Fitting a nanobody to the face of a four-helix bundle

A glutamate sits beside a patch of valine and leucine on the helical surface of our target, a four-helix bundle protein from the FCB group. The structures and outcomes described here are all model predictions, untested by experiment.

The target sequence is MFAYRKLLVYQKALQWLLDVYRLCRTFPDYERFALTSQIRRAAVSVTSNIAEGMSRSSDREVVHFLEISYGSLMEVQSQLEVAQLLNYISKDSLDDVDPKTEEIAKMLSGLKKSKMR

The starting nanobody sequence is QVQLVETGGGLVQAGGSLRLSCAASGRTSDIDFIAWFRQAPGTEREFVALILSSGSPYYADSVKGRFVISRDNDKNMAYLQMNSLKSEDTAIYYCGAKDRFSFRRPGNNGIMNYWGQGTQVTVSS

The predicted pose of the binder on its target:
């Protein structure tokens, strides 16, 4: 029950993280310590907060870390949209990653709700 | 629902300055970022500047160093200070807002969820 759902969302988040890092490679060098670093830090926060939450014994603590993960996921979505507006990535690239972001968001929401009963 | 109203447009001489305002109302806590776009006759709407809820600004290359975007969180306002204006800056300027919780569907062309009515900026030589 708990273990396989955690593994699936974490596995999908890791693949999504690799996609985000790949997209950041197209950013201009002057963003290295600005938008690029901000996106990468937020993307890592998604996966690390899933792992942190799953190590906790209290449902309240699990929910807390899942909420942080969800917030970081929304931050990355926003920053990739900013990147598209700045022409750092194409509309097609954003269209390719958006469904993956939405899937992870739905999985995080579902997992959070299962702990809040 | 978010409603956006732009003000501050008008006629200005080249080299001059103008300040646009965007007033947001409704469910403003759901706004992720606010952006300015512009559209000249015969062209597509183009990005000008955006400001994140954190206050971090980003600019199109064509306006960097001349335009400054800012926001007042208490008043739900965003501002675009336009300096050293050129005739090429003549356009209808639109304020847009991105909802933090909305996901794009495949094939959806717009990032911005809400738009204002637009305000005309005319730069005369």
């Amino acid at each position: 029950m708990f273990a396989y759902r955690k593994l699936l969302v974490y596995q999908k988040a890791l693949q999504w993280l690799l996609d985000v890092y790949r997209l950041c490679r197209t950013f201009p060098d002057y963003e290295r310590f600005a938008l690029t670093s901000q996106i990468r830090r937020a993307a890592v926060s998604v996966t690390s907060n899933i792992a942190e939450g799953m190590s906790r014994s209290s449902d309240r603590e699990v929910v807390h870390f899942l909420e942080i993960s969800y917030g970081s996921l929304m931050e990355v979505q926003s920053q990739l949209e900013v990147a598209q507006l700045l022409n750092y990535i194409s509309k097609d690239s954003l269209d390719d990653v958006d469904p993956k972001t939405e899937e992870i968001a739905k999985m995080l929401s579902g997992l959070k709700k299962s702990k809040m009963r | 629902q978010v409603q956006l109203v732009e003000t501050g447009g008008g006629l200005v001489q080249a080299g001059g300055s103008l300040r646009l305002s965007c007033a947001a109302s409704g469910r403003t806590s759901d706004i992720d970022f606010i952006a300015w776009f512009r559209q000249a006759p015969g062209t597509e709407r183009e990005f000008v500047a955006l400001i994140l809820s954190s206050g971090s600004p980003y600019y199109a290359d064509s306006v960097k160093g001349r335009f400054v975007i800012s926001r007042d969180n208490d008043k739900n306002m965003a501002y675009l200070q336009m300096n050293s204006l050129k005739s090429e800056d003549t356009a209808i300027y639109y304020c847009g807002a991105k909802d933090r919780f909305s996901f794009r569907r495949p094939g959806n062309n717009g990032i911005m969820n809400y738009w204002g009515q637009g305000t005309q900026v005319t730069v005369s030589s």

Each chain is numbered sequentially, without an antibody numbering scheme. The glutamate is the target's Glu81, initially paired with the binder's Lys98 in CDR3. From the same loop, Phe103 rests near the target's Met74, and Arg104 pairs with its Asp95 and Asp98. Binder residues from CDR1, CDR2 and the framework cover the hydrophobic patch of Val82, Leu85 and Leu86. Each candidate alters the binder and is compared with the best design so far.

Binding-wise, the Phe33Thr + Leu50Phe + Phe103Ser candidate is predicted to be severely impaired, with no reliable pose. Small polar side chains replace the rings that covered the target's Val82 and Leu85 and its surface around Met74 and Ala105. Lost hydrophobic burial is a reasonable explanation, although crowding by the binder's Phe50 could contribute.

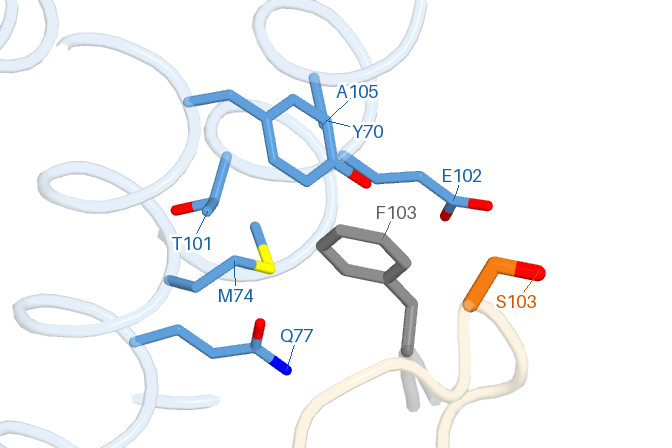
Phe103Ser, laid onto the earlier pose near the target's Met74 and Ala105, with the old side chain gray, the new one orange and target residues blue. These views use one predicted model apiece and draw its polar contacts as dashes; a bond that most other predictions lack is treated as absent in the text.

The interface after Asp30Asn + Phe33Tyr + Asn109Asp is plausibly as stable as before. In CDR1, Tyr33 trades hydrophobic packing for a hydrogen bond to the target's Glu81, while position 30 remains out of contact. The binder's Asp109 gains a salt bridge to the target's Lys91. New polar contacts need not bring a net gain, since they compete with water, and the starting design stays.

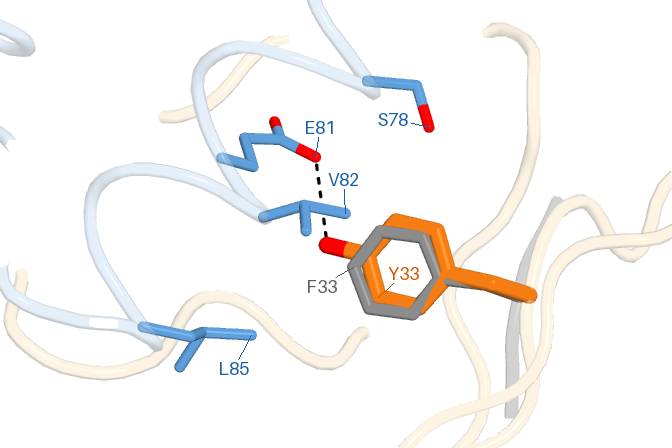
Phe33Tyr beside the target's Glu81, Val82 and Leu85.

Once Lys98Arg + Phe101Tyr + Pro106Lys is made, the predicted interaction is strengthened. Arg98 keeps the salt bridge to the target's Glu81 and also packs against it, as a broad, flat guanidinium group can. The binder's Tyr101 makes no lasting contact, and its Lys106 only grazes the target's Asp95. Arginine is the likeliest contributor, but is not tested alone. All three changes carry forward.

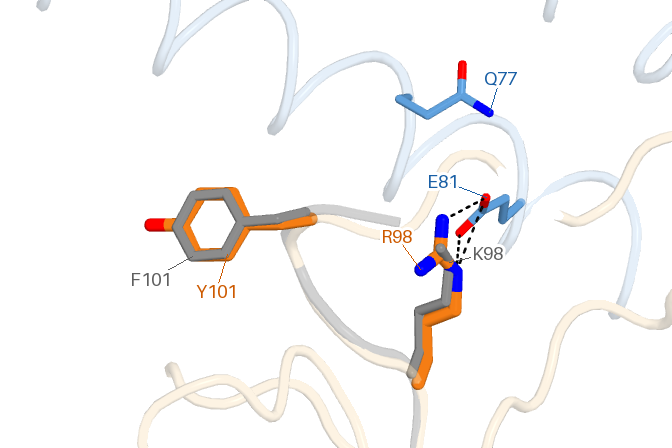
Lys98Arg and Phe101Tyr with the target's Gln77 and Glu81.

The Phe33Val + Tyr59Phe + Gly107Asp candidate is impaired in predicted binding. Valine is hydrophobic but short, and only skims the target's Ser78 and Val82, whereas phenylalanine packed against Val82 and Leu85. Binder positions 59 and 107 lose contacts that were already marginal, so reduced reach at 33 may matter most.

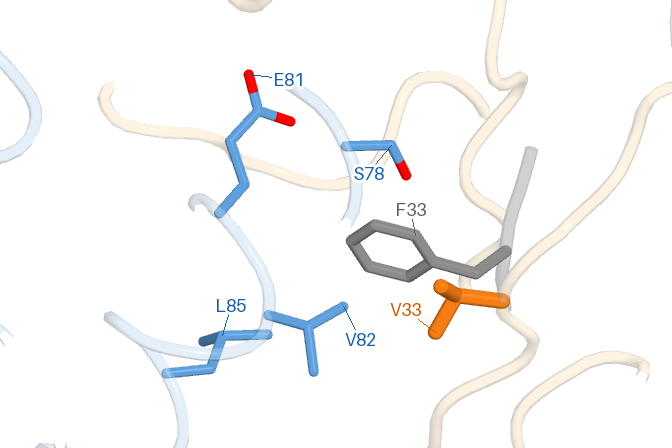
Phe33Val near the target's Ser78, Val82 and Leu85.

After Arg98Leu + Arg105Ile + Ile111Val, the interface is plausibly far less stable, and the model cannot place the binder with confidence. Leucine offers no charge to the target's Glu81, and valine shortens a side chain that lay against its Glu81, Gln84, Leu85 and Leu94. The binder's Arg105 had no persistent contact to lose, which points toward the other changes.

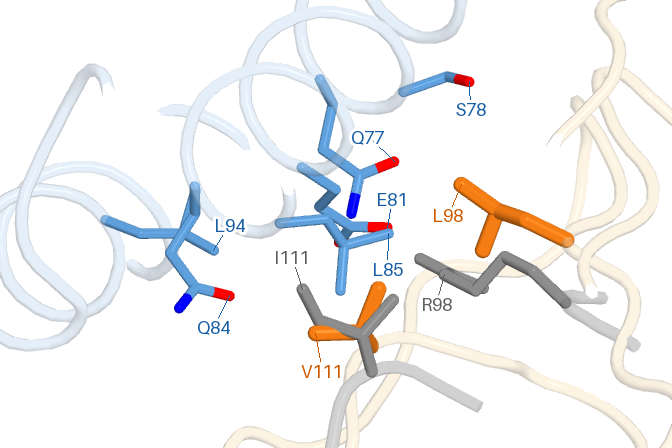
Ile111Val and Arg98Leu around the target's Glu81, Leu85 and Leu94.

With Asp32Asn + Leu52Phe + Tyr59Ser, the modelled interaction is strengthened. In CDR2, Leu52 hardly reached the target's Val82, but the larger Phe52 lies against both Ser78 and Val82. This packing may outweigh the loss of the binder's Asp32 hydrogen bond to Ser78 and its Phe47 contact with Leu86. The binder's Ser59 remains peripheral. This becomes the best design so far.

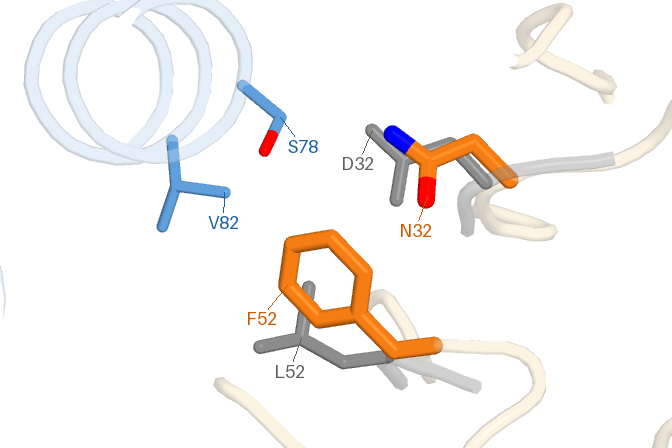
Leu52Phe and Asp32Asn beside the target's Ser78 and Val82.

For Phe33Trp + Phe52Leu + Phe103Trp, computed binding is impaired. Trp33 hydrogen-bonds to the target's Ser78 and covers Val82 and Leu85, but restoring leucine at 52 gives up the packing just gained. Trp103 reaches the target's Tyr70 while leaving Gln77 and Glu102, and the binder's Ser102 loses its backbone hydrogen bond to Gln77. Despite gains elsewhere, the bulkier rings seem to disturb the fit.

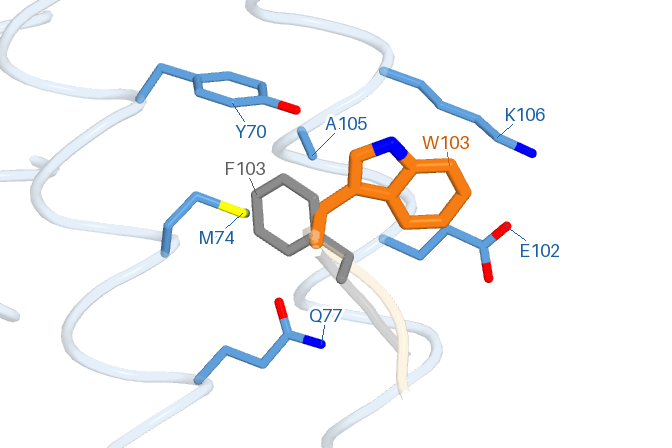
Phe103Trp near the target's Tyr70, Met74 and Ala105, with the old binder laid onto the new pose.

The interface after Tyr58Phe + Arg98Leu + Arg104Lys is plausibly much less stable, with no dependable pose. Phenylalanine retains the ring that met the target's Leu35 and Val82, and lysine retains a positive charge. Leucine again removes the salt bridge to the target's Glu81, though the milder-looking changes cannot be assumed harmless.

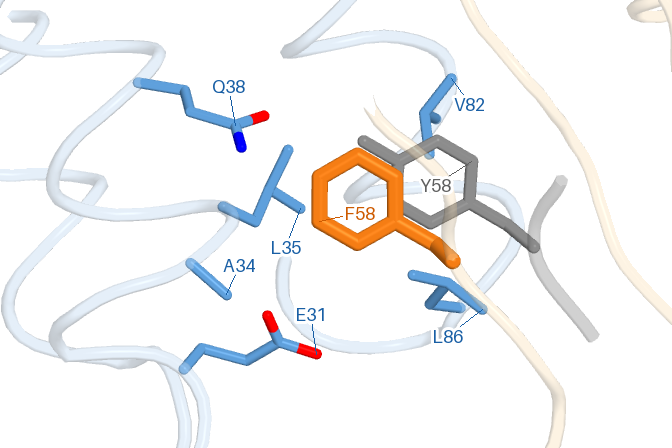
Tyr58Phe near the target's Leu35, Val82 and Leu86.

Once Tyr58Ser + Ser59Arg + Arg104Lys is made, the predicted interaction is badly undermined. Lys104 holds neither arginine's salt bridges to the target's Asp95 and Asp98 nor its packing on Leu94, suggesting that charge alone cannot replace arginine's reach and shape. Ser58 gives up packing on the target's Leu35 and Val82, and Arg59 merely brushes Leu86. The backbone bond to the target's Gln77 also goes.

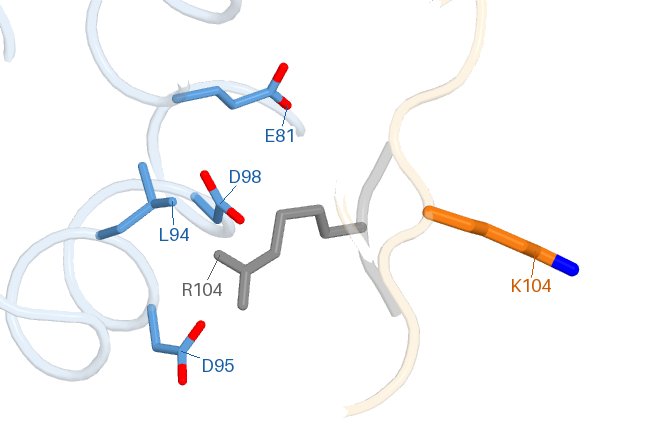
Arg104Lys with the target's Leu94, Asp95 and Asp98.

Binding-wise, the Asn32Asp + Arg104Tyr + Asn108Tyr candidate is expected to be greatly impaired. Asp32 recovers its hydrogen bond to the target's Ser78, but neither new tyrosine settles against the target. Added packing by the binder's Phe33, Phe52 and Tyr101 apparently cannot offset losing the Arg104 salt bridges and the backbone bond to the target's Gln77.

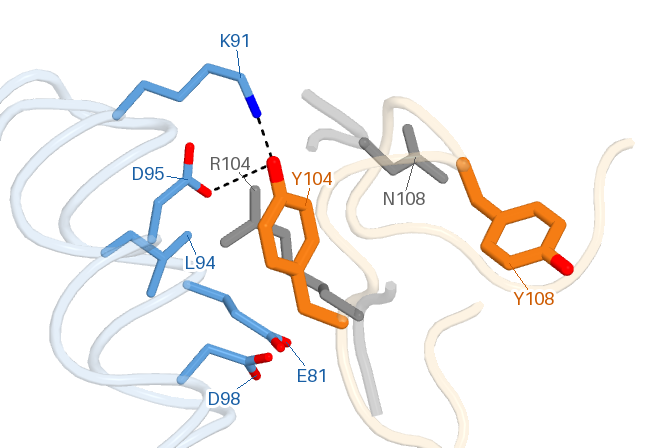
Arg104Tyr and Asn108Tyr near the target's Lys91, Asp95 and Asp98.

The complex after Asn32Asp + Arg98Asn + Arg104Ser is plausibly far less stable, and its pose is uncertain. Short, neutral side chains replace the arginines that paired with the target's Glu81, Asp95 and Asp98. Polarity alone seems insufficient for this acidic surface.

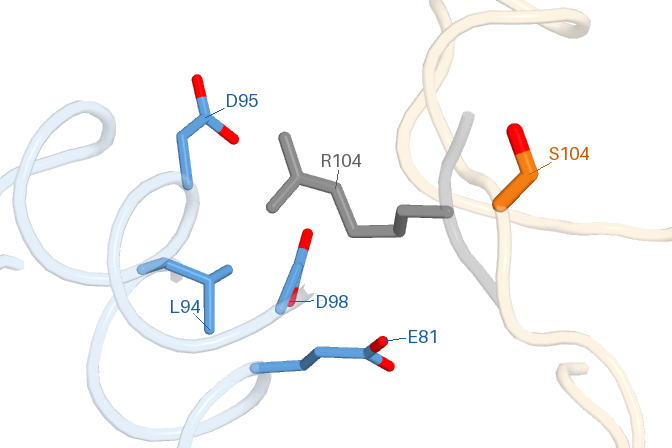
Arg104Ser with the target's Glu81, Asp95 and Asp98.

With Asn32Leu + Tyr58Ser + Ser102Trp, the modelled interaction is severely undermined, leaving no convincing pose. Serine again removes the ring over the target's Leu35 and Val82. Tryptophan may crowd the loop where its backbone meets the target's Gln77, while leucine replaces a residue with little contact.

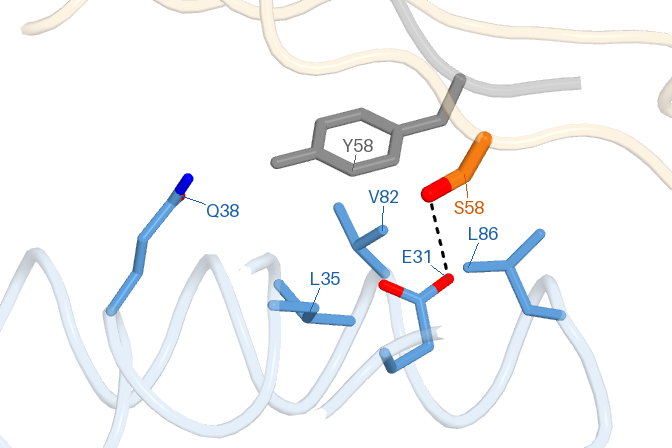
Tyr58Ser near the target's Leu35 and Val82.

The Phe33Pro + Tyr58Lys + Asn108Leu candidate is heavily impaired in predicted binding and cannot be reliably positioned. Proline removes the ring against the target's Leu85 and constrains the CDR1 backbone, while lysine brings charge to the target's nonpolar Leu35 and Val82. Either could be costly; the binder's Asn108 had no firm contact.

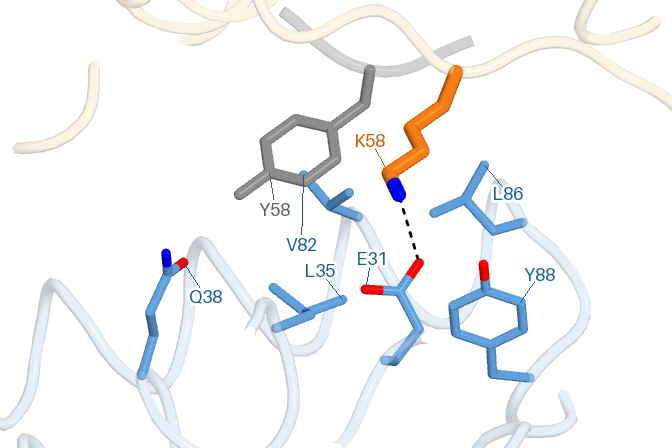
Tyr58Lys beside the target's Leu35, Val82 and Leu86.

The interface after Phe33Tyr + Asn108Ala + Gly110Ser is plausibly more stable. Tyr33 again exchanges packing on the target's Leu85 for a hydrogen bond to Glu81. Ala108 gains a backbone hydrogen bond to the target's Lys91, while Ser110 stays out of contact. Tyr33 appeared earlier in a neutral candidate, so the gain may depend on its companions or on the changes adopted since. All three carry forward.

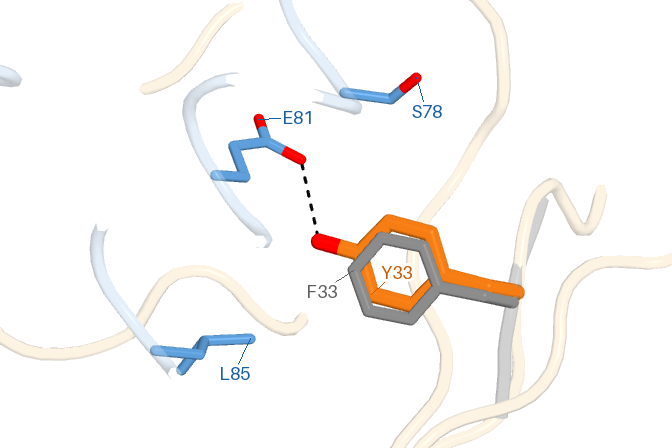
Phe33Tyr with the target's Ser78, Glu81 and Leu85.

Once Asn32Leu + Phe52Glu + Tyr101Ser is made, the predicted interaction is greatly undermined. Glu52 replaces the ring on the target's Ser78 and Val82 with a charge that makes only glancing contact. The binder's Tyr101 has by now settled against the target's Tyr70 and Met74, and serine loses that packing. Leu32 adds little, and the backbone bond to the target's Gln77 disappears.

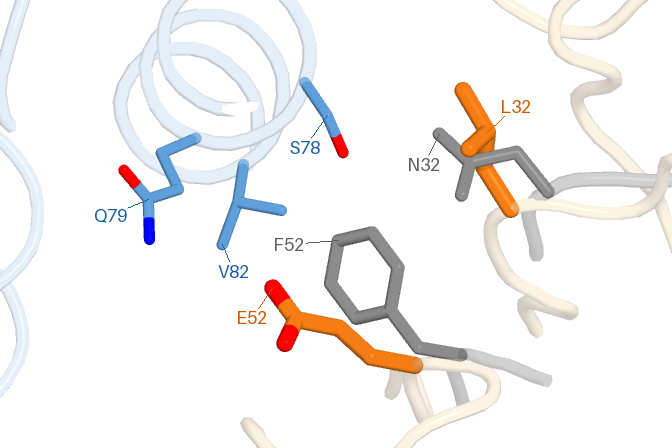
Phe52Glu and Asn32Leu near the target's Ser78, Gln79 and Val82.

For Tyr33Glu + Leu50Met + Phe52Tyr, computed binding is severely impaired, with no trustworthy pose. Glu33 replaces a hydrogen-bond donor to the target's Glu81 with a like charge, which probably repels it. The other changes alter side chains that packed on the target's Val82, and their effects cannot be separated.

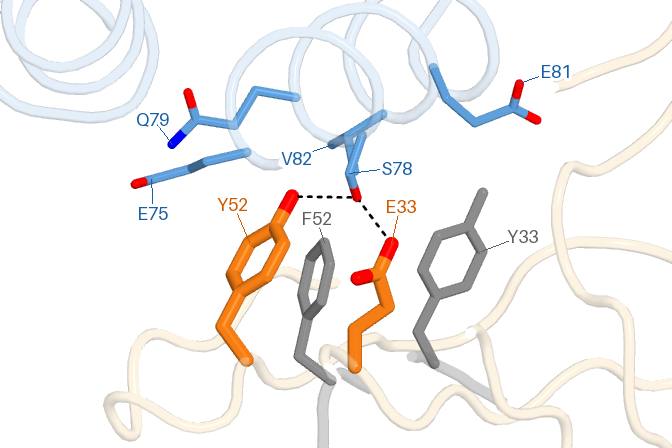
Phe52Tyr and Tyr33Glu near the target's Ser78, Glu81 and Val82.

The best design overall combines Lys98Arg + Phe101Tyr + Pro106Lys, Asp32Asn + Leu52Phe + Tyr59Ser and Phe33Tyr + Asn108Ala + Gly110Ser. It has a confidently modelled interface and is predicted to bind far better than the start.

Its sequence is QVQLVETGGGLVQAGGSLRLSCAASGRTSDINYIAWFRQAPGTEREFVALIFSSGSPYSADSVKGRFVISRDNDKNMAYLQMNSLKSEDTAIYYCGARDRYSFRRKGANSIMNYWGQGTQVTVSS

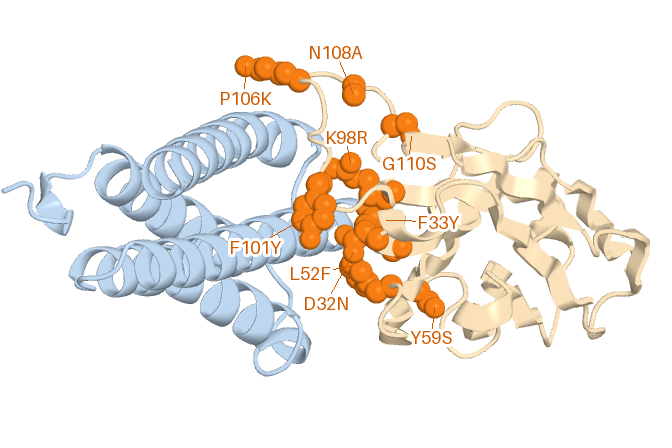
The final complex, with the target pale blue, the binder pale orange and side chains that differ from the start as orange spheres.

For this target, the predictions favor a binder with arginine at 98 facing Glu81, and arginine at 104 facing Asp95 and Asp98. Binder position 33 suits phenylalanine for packing or tyrosine for bonding to the target's Glu81. The target's hydrophobic patch is best covered by the binder's Leu50, Phe52 and Tyr58 around Val82, and by its Phe37, Phe47 and Ile111 at Leu85. The binder's Tyr101 and Phe103 supply rings around the target's Met74, while its backbone at 102 and 108 bonds to the target's Gln77 and Lys91.

The predictions argue against replacing either arginine, shrinking the contacting rings, placing charge against the target's Val82 or setting an acid opposite its Glu81. Because every change is tested in company, these preferences remain inferences about individual positions.